Stepwise substitution of an antibody Fv against a bacterial ABM domain-containing protein

The target was a bacterial ABM domain-containing protein with the sequence: MVLEVALIDILPGNEDAFAAAYAEGHKLLVGTPGCRSVRMTRGVESPSRFVLLVEWDSVEAHEQNFRASDRFTRWRELIGPHFAAPPRVEHFVDVAV

The starting Fv, with heavy (H:) and light (L:) chains each numbered sequentially, was: VH: QVQLQQWGAGLLKPSETLSLTCAVYGGSLRDYFLSWIRQPPGKGLEWIGEIQDLGHTNYNPSLKSRVTMSVDTSKNQFSLKVSSVTAADTAVYFCARSGEFRFNLDVWGKGTTVTVSS VL: QSVLTQPPSASGTPGQRVSISCSGSSSLLGGNFVWWYQQLPGTAPKLLIFGNNQRPSGVPDRFSGSKSGTSASLAISGLRSEDEADYYCAALKKGLALIVFGTGTKVTVL

Modelled complex:
Amino acid sequence: MVLEVALIDILPGNEDAFAAAYAEGHKLLVGTPGCRSVRMTRGVESPSRFVLLVEWDSVEAHEQNFRASDRFTRWRELIGPHFAAPPRVEHFVDVAV
Amino acid sequence: QVQLQQWGAGLLKPSETLSLTCAVYGGSLRDYFLSWIRQPPGKGLEWIGEIQDLGHTNYNPSLKSRVTMSVDTSKNQFSLKVSSVTAADTAVYFCARSGEFRFNLDVWGKGTTVTVSS
Amino acid sequence: QSVLTQPPSASGTPGQRVSISCSGSSSLLGGNFVWWYQQLPGTAPKLLIFGNNQRPSGVPDRFSGSKSGTSASLAISGLRSEDEADYYCAALKKGLALIVFGTGTKVTVL
């Protein structure tokens, strides 16, 4: 299990339109095989910055089941035009306690 | 600076297969789509399709039955094939890069002129 | 079918404002983003406008885009001789990831 963290900077003035597009796009992520949870957050200090948090079974599940699929094509159509820059995307695992 | 260089045979006979290659310099294929666009003489632009670094493709429905795209990540190269060409396939063919999340065709090759003889 | 219609030509003198329209069906332009490309003679197209009205780095601010309903417009203010080119709008056909280019407009500087 891995946590995808996507740092998303939105064009100033596009934030509400992006959030509306994400409400539709959320279903594409939730419906993806290997997706365990999806959470979109908005910056308090930087209101045009969003962080998408997705739990995947594996990095391969994210890549093969979402990124390399027609779901990703539709995701790009919905949200991609609102981006100020390419998102920064990395995957993390829990640090044992 | 990212640059695209493209090459392939420029003169074909009807029924042959058009084959073009586009190489990416000054960057990697990761997180990009590569599109092919054509322009018949004196006419506008027609998008043929795109391929991502993982090999997933989206083709123009009007051409889908004749088009195959491929990627060779070890060479940073993308290829286009168009089967069963006719005079209607005579055009300048461009490769162009877009970002993974925006459909911005922001870097273009110089074009390859393809002529299908009558 | 899926067509983005532009006037075939537009012209102006240096310093003038020229506007190019782009119209299409609601499936192409209704709630969708528009791109604009500039093609100088004998060259590949260059991205001019994305997201209806956003300029890439290096594009002069005398180029501006707008969109309303099923119509989009590119305006060139302070027209210069180097602006003589073909201009294409583009949009995505929703659900297909199909890029559709407009019919093109030749801008002549008189």

All structures and effects on binding were predicted from computer models of the interface, and none was measured.

The first step introduced H:G99A into CDR-H3. Against the target, this variant was predicted to perform better than the starting design. The glycine backbone had formed a hydrogen bond with target R76 (target residues carry no prefix), whereas the alanine only grazed that residue, and a hydrogen bond between H:N58 and T73 also disappeared. These contacts did not explain the gain, although alanine restricts backbone motion and may have steadied the loop. The variant became the template, the best design so far and the basis for further substitution.

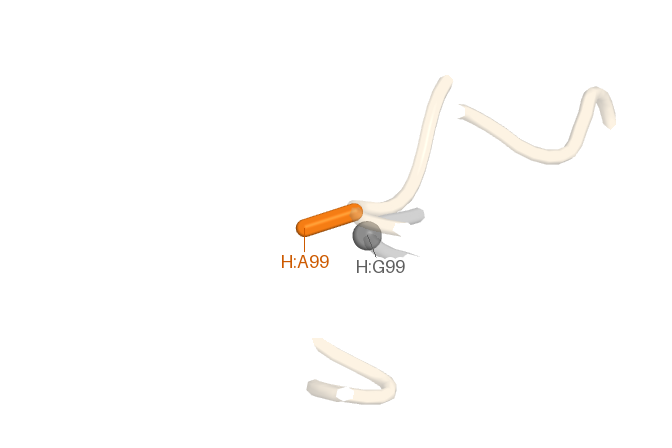
H:G99A, with the old side chain in gray and the new one in orange; target residues, blue in close-ups, were too distant to be drawn here. These views use one predicted model apiece and draw its polar contacts as dashes; the text counts only contacts that most of the models share.

Step 2 made L:K94F in CDR-L3. The binder bearing it was predicted to underperform the template by a wide margin. The lysine had made only glancing contact with E77, and with phenylalanine the complex could not be modelled reliably. So slight a contact did not account for so large an effect, though removing a positive charge near E77 or disturbing the loop may have contributed. The substitution was discarded.

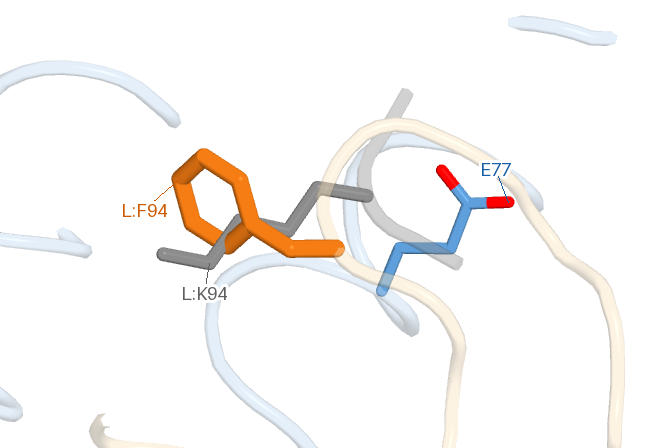
L:K94F, shown with target E77.

In step 3, the CDR-H2 variant H:L54Y was expected to bind the target far less avidly than the template. The leucine had rested against R67 and A68, where a target helix gives way to a loop. The tyrosine variant had no dependable binding orientation, so its contacts could not be assigned. One possibility was that this site accommodated a ring tipped with a polar hydroxyl poorly. Leucine was retained.

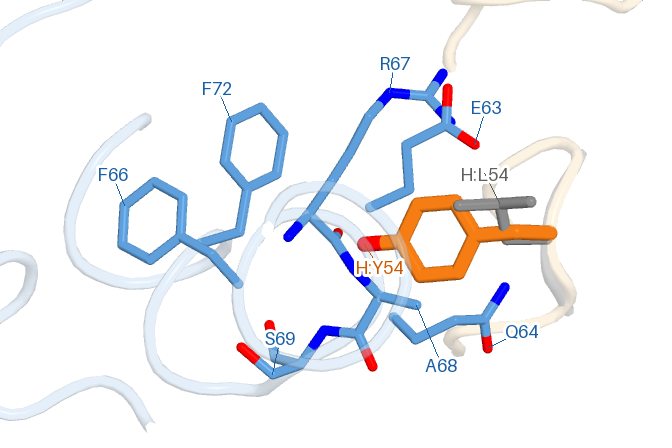
H:L54Y superimposed on the template's pose, with target E63, Q64, F66, R67, A68, S69 and F72.

Step 4 placed H:H56F in the same loop. Owing to this substitution, the modelled complex weakened severely. The histidine had lain along A68, S69 and D70 and formed a hydrogen bond with D70, while the variant could not be positioned with confidence. Phenylalanine keeps a flat ring but lacks hydrogen-bonding nitrogens, which suggested that this polar patch needed more than an aromatic surface. The template was unchanged.

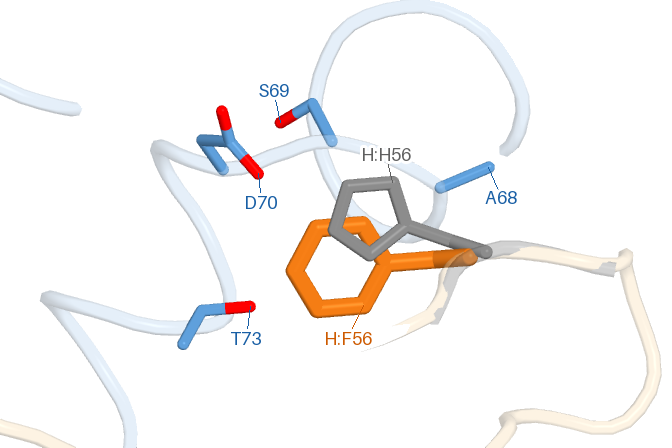
H:H56F superimposed on the template's pose, with target A68, S69, D70 and T73.

Step 5 introduced H:F33D into CDR-H1. Against the target, the variant was predicted to perform on par with the template. The phenylalanine had packed against F72 and R76 on a target helix, and the aspartate instead formed a salt bridge with R76. The new charge pair apparently compensated for the lost packing without exceeding it, and the substitution was not carried forward.

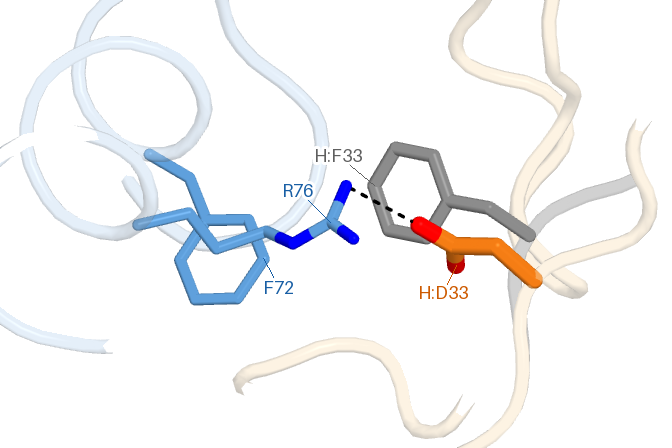
H:F33D, shown with target F72 and R76.

In step 6, the binder bearing H:F101N in CDR-H3 outperformed the template in the predictions. The phenylalanine had contacted F72, F83 and P87, and the smaller asparagine kept F83 and P87. Its neighbors also changed partners: H:A99 now met P86 and H:R102 met A85 and P86, while H:E100 ceased to pack against R67. Removing the bulky ring may have let CDR-H3 settle more closely along the target loop from F83 to P87. The template became H:G99A+H:F101N.

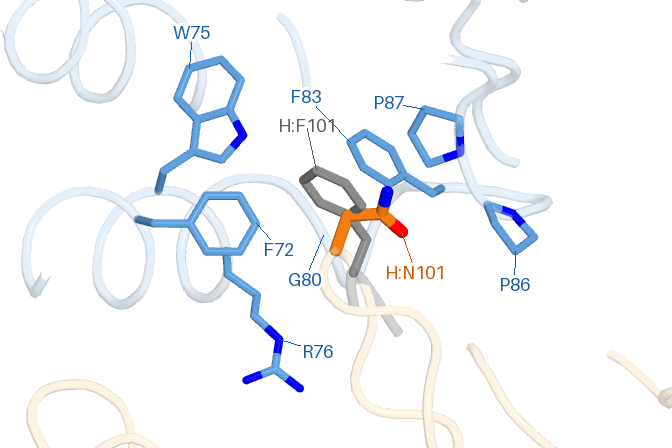
H:F101N, shown with target F72, W75, R76, G80, F83, P86 and P87.

In step 7, the CDR-L3 variant L:A97K was expected to bind less avidly than the template. The alanine had lightly brushed T73 and E77. The lysine formed a salt bridge with D70 and lay against T73, but the backbone hydrogen bond from L:G95 to E77 was lost, as was the contact of L:F33 with N14. Fitting in the long side chain probably shifted the light chain, at a cost greater than the salt bridge repaid. Alanine was kept.

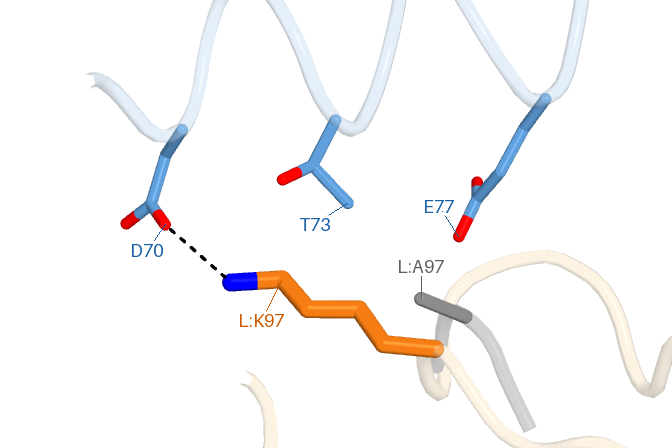
L:A97K, shown with target D70, T73 and E77.

Step 8 made H:E50V in CDR-H2. With this substitution, the predicted complex weakened greatly. The glutamate had formed a salt bridge with R76, and no reliable arrangement emerged for the valine variant. A short, nonpolar side chain cannot pair with arginine, so the result pointed to this salt bridge as an anchor of the interface. The substitution was rejected.

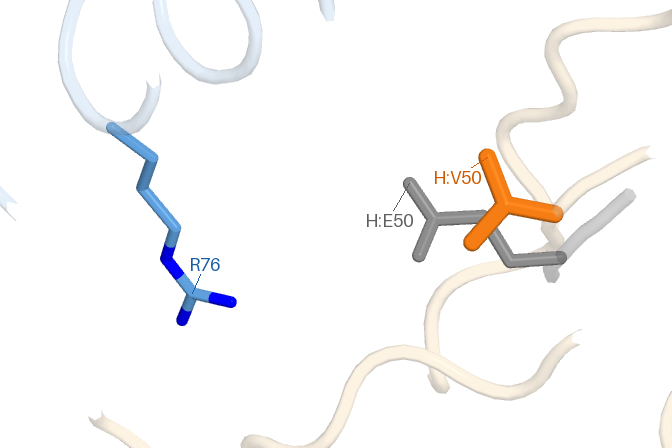
H:E50V, shown with target R76.

Step 9 returned to CDR-H1 with H:F33Y. The variant's computed performance against the target was on par with that of the template. Tyrosine covered F72 and R76 as phenylalanine had, and its hydroxyl gained no partner, while H:H56 lost its packing against D70. Together with the aspartate result, this suggested a tolerant position that could engage R76 through either a ring or a negative charge. Phenylalanine remained in the template.

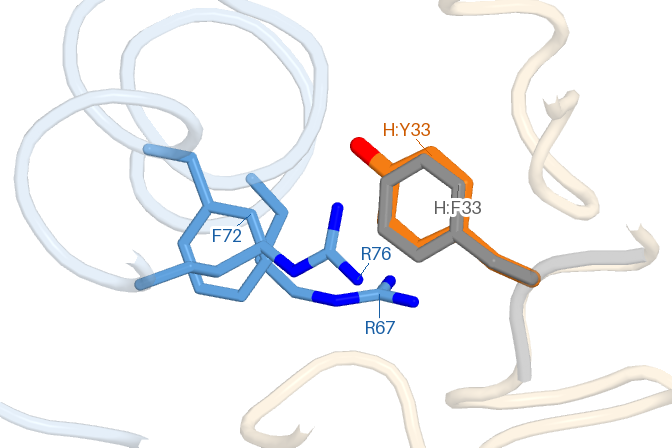
H:F33Y, shown with target R67, F72 and R76.

In step 10, the binder bearing H:E100Y in CDR-H3 was predicted to underperform the template. The glutamate had formed a salt bridge with R67, leaned on F72 and bonded to R76 through its backbone. Tyrosine preserved the interactions with F72 and R76 but no longer engaged R67. Losing that contact with nothing in its place was the likely cause, and the substitution was dropped.

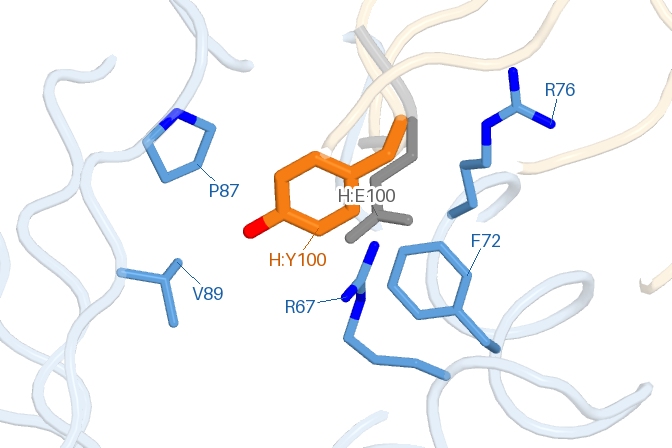
H:E100Y, shown with target R67, F72, R76, P87 and V89.

Step 11 tested H:E100L at the same position. This variant was expected to bind about as well as the template. Leucine also gave up the salt bridge, but it packed against both R67 and F72 and kept the backbone hydrogen bond to R76. A negative charge therefore seemed dispensable here if the side chain still met R67, whose long aliphatic stem can accept nonpolar contact. With no clear gain, glutamate was retained.

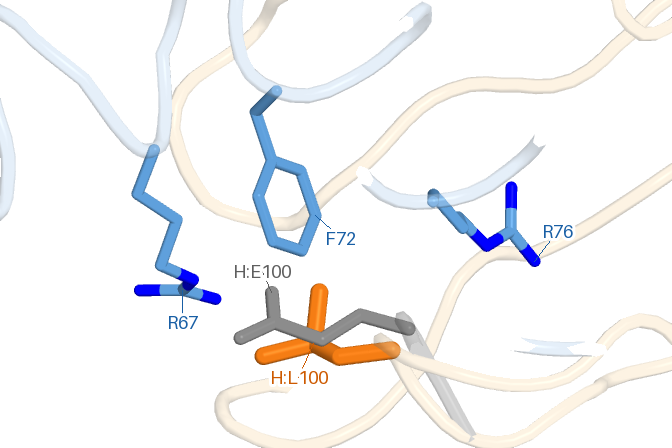
H:E100L, shown with target R67, F72 and R76.

Step 12 introduced L:F33R into CDR-L1. Owing to this change, the modelled complex weakened sharply. The phenylalanine had sat against N14, P81 and H82. Arginine still touched P81 but replaced the packing against N14 and H82 with hydrogen bonds. These were apparently a poor exchange for the ring's fit, perhaps because a flexible, charged side chain is costly to immobilize and strip of water. The template was left as it was.

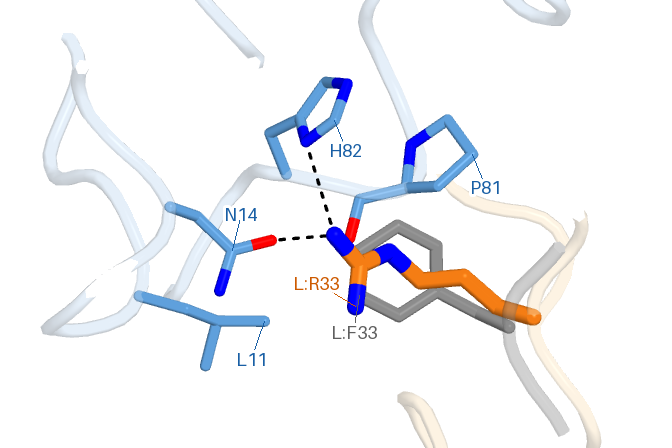
L:F33R, shown with target L11, N14, P81 and H82.

Step 13 made H:R102M in CDR-H3. Against the target, the variant was predicted to perform better than the template. Methionine kept the arginine's backbone hydrogen bond to R76 and its contacts with F83, A85 and P86, and the backbone of L:L96 gained a hydrogen bond to E77. Because F83, A85 and P86 are nonpolar, an uncharged side chain probably suited them better, covering the same surface without bringing an unpaired charge to it. The template became H:G99A+H:F101N+H:R102M.

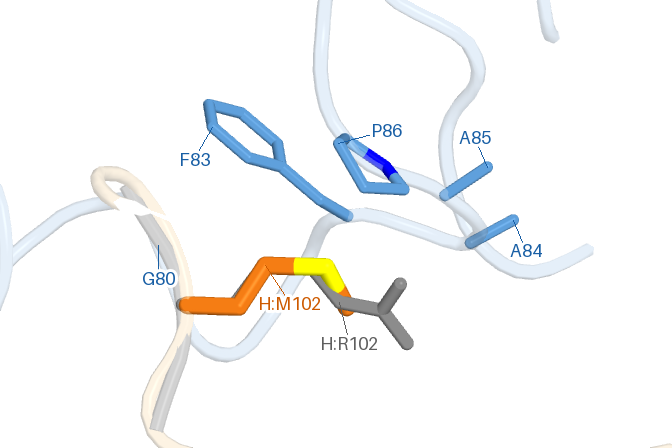
H:R102M, shown with target G80, F83, A84, A85 and P86.

In step 14, the binder bearing H:R30K in CDR-H1 performed like the template in the predictions. The arginine had made no persistent contact with the target. Lysine formed a salt bridge with E63 but also approached the positively charged R67, and the hydrogen bond from L:L96 to E77 was lost. The gain and the penalties plausibly cancelled, and the substitution was not adopted.

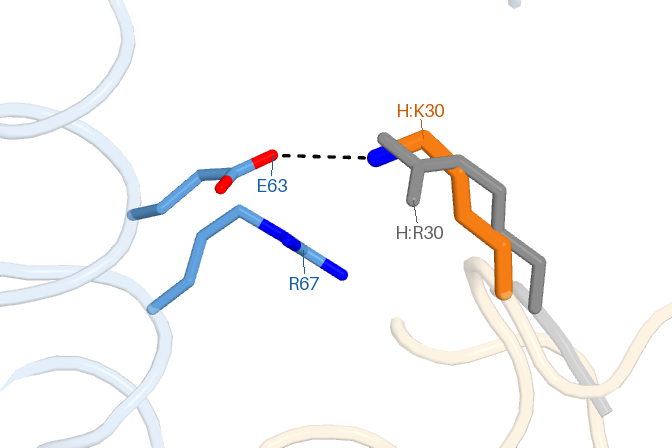
H:R30K, shown with target E63 and R67.

In step 15, the CDR-H3 variant H:S98Q was expected to bind about as avidly as the template. Serine and glutamine alike only skimmed R76, so the longer side chain added no direct interaction. Elsewhere, H:M102 lost its backbone hydrogen bond to R76 and H:R30 came near the like charge of R67, at no evident net cost. Serine was kept.

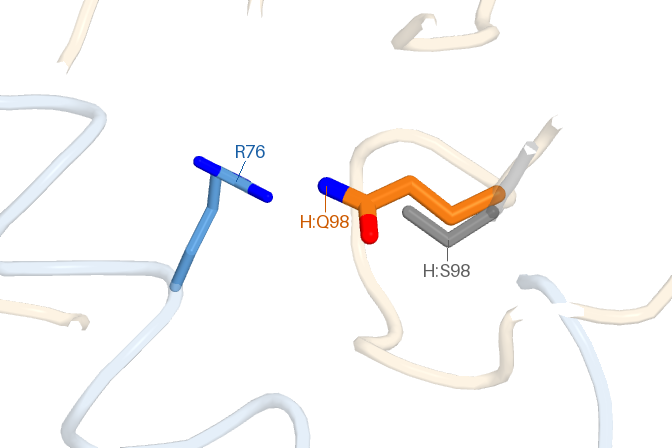
H:S98Q, shown with target R76.

Step 16 revisited CDR-H2 with H:L54F. With this substitution, the modelled complex stayed about as stable as before. Phenylalanine contacted E63, R67 and A68, as leucine did in this template, although the salt bridge from H:D53 to R67 and the backbone hydrogen bonds from L:L96 and L:A97 to E77 were lost. Tolerance of this ring hinted that the hydroxyl had been the liability in H:L54Y, but the two were tested on different templates. Leucine was retained.

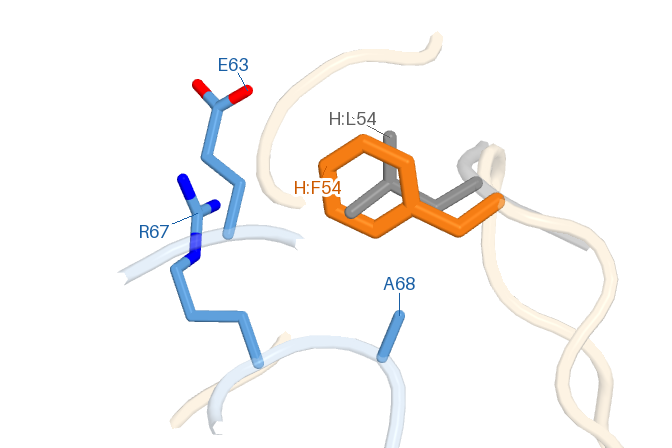
H:L54F, shown with target E63, R67 and A68.

The best design overall was H:G99A+H:F101N+H:R102M, which had a confidently modelled interface and was predicted to bind far better than the starting Fv. Its sequence was: VH: QVQLQQWGAGLLKPSETLSLTCAVYGGSLRDYFLSWIRQPPGKGLEWIGEIQDLGHTNYNPSLKSRVTMSVDTSKNQFSLKVSSVTAADTAVYFCARSAENMFNLDVWGKGTTVTVSS VL: QSVLTQPPSASGTPGQRVSISCSGSSSLLGGNFVWWYQQLPGTAPKLLIFGNNQRPSGVPDRFSGSKSGTSASLAISGLRSEDEADYYCAALKKGLALIVFGTGTKVTVL

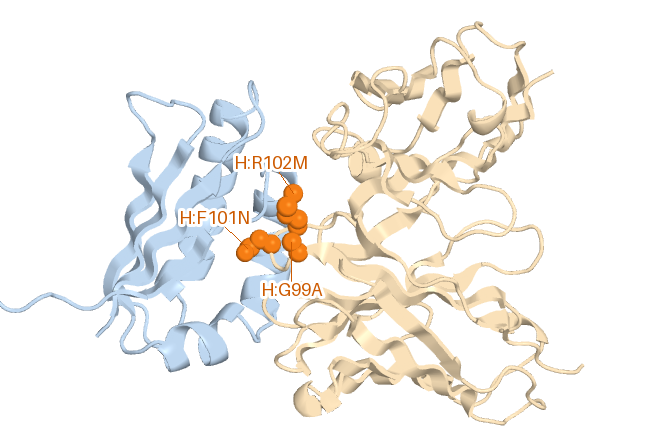
The final complex, with the target in pale blue, the binder in pale orange and the side chains of H:G99A+H:F101N+H:R102M as orange spheres.

Taken together, the predictions favored a binder that met the target's charged helical residues with polar partners. R76 was best served by glutamate at H:50, and D70 by the hydrogen-bonding histidine at H:56. R67 paired with H:D31, H:D53 and H:E100, although leucine could stand in at H:100, where it preserved contact with that arginine. E77 was held by the CDR-L3 backbone from L:G95 to L:A97, with the small alanine preferred over lysine at L:97. There was latitude at H:33, which accepted phenylalanine, tyrosine or aspartate, and at H:54, which accepted leucine or phenylalanine.

Along the largely nonpolar stretch from P81 to P87, the predictions favored close fit without added charge. This meant an aromatic ring at L:33 and, in CDR-H3 where all the gains arose, alanine at H:99, the compact asparagine at H:101 and the neutral methionine at H:102. They argued against nonpolar replacements for H:E50 and H:H56, phenylalanine at L:94, tyrosine at H:54 or H:100, and long basic side chains at L:33 or L:97, even where these formed new hydrogen bonds or a salt bridge.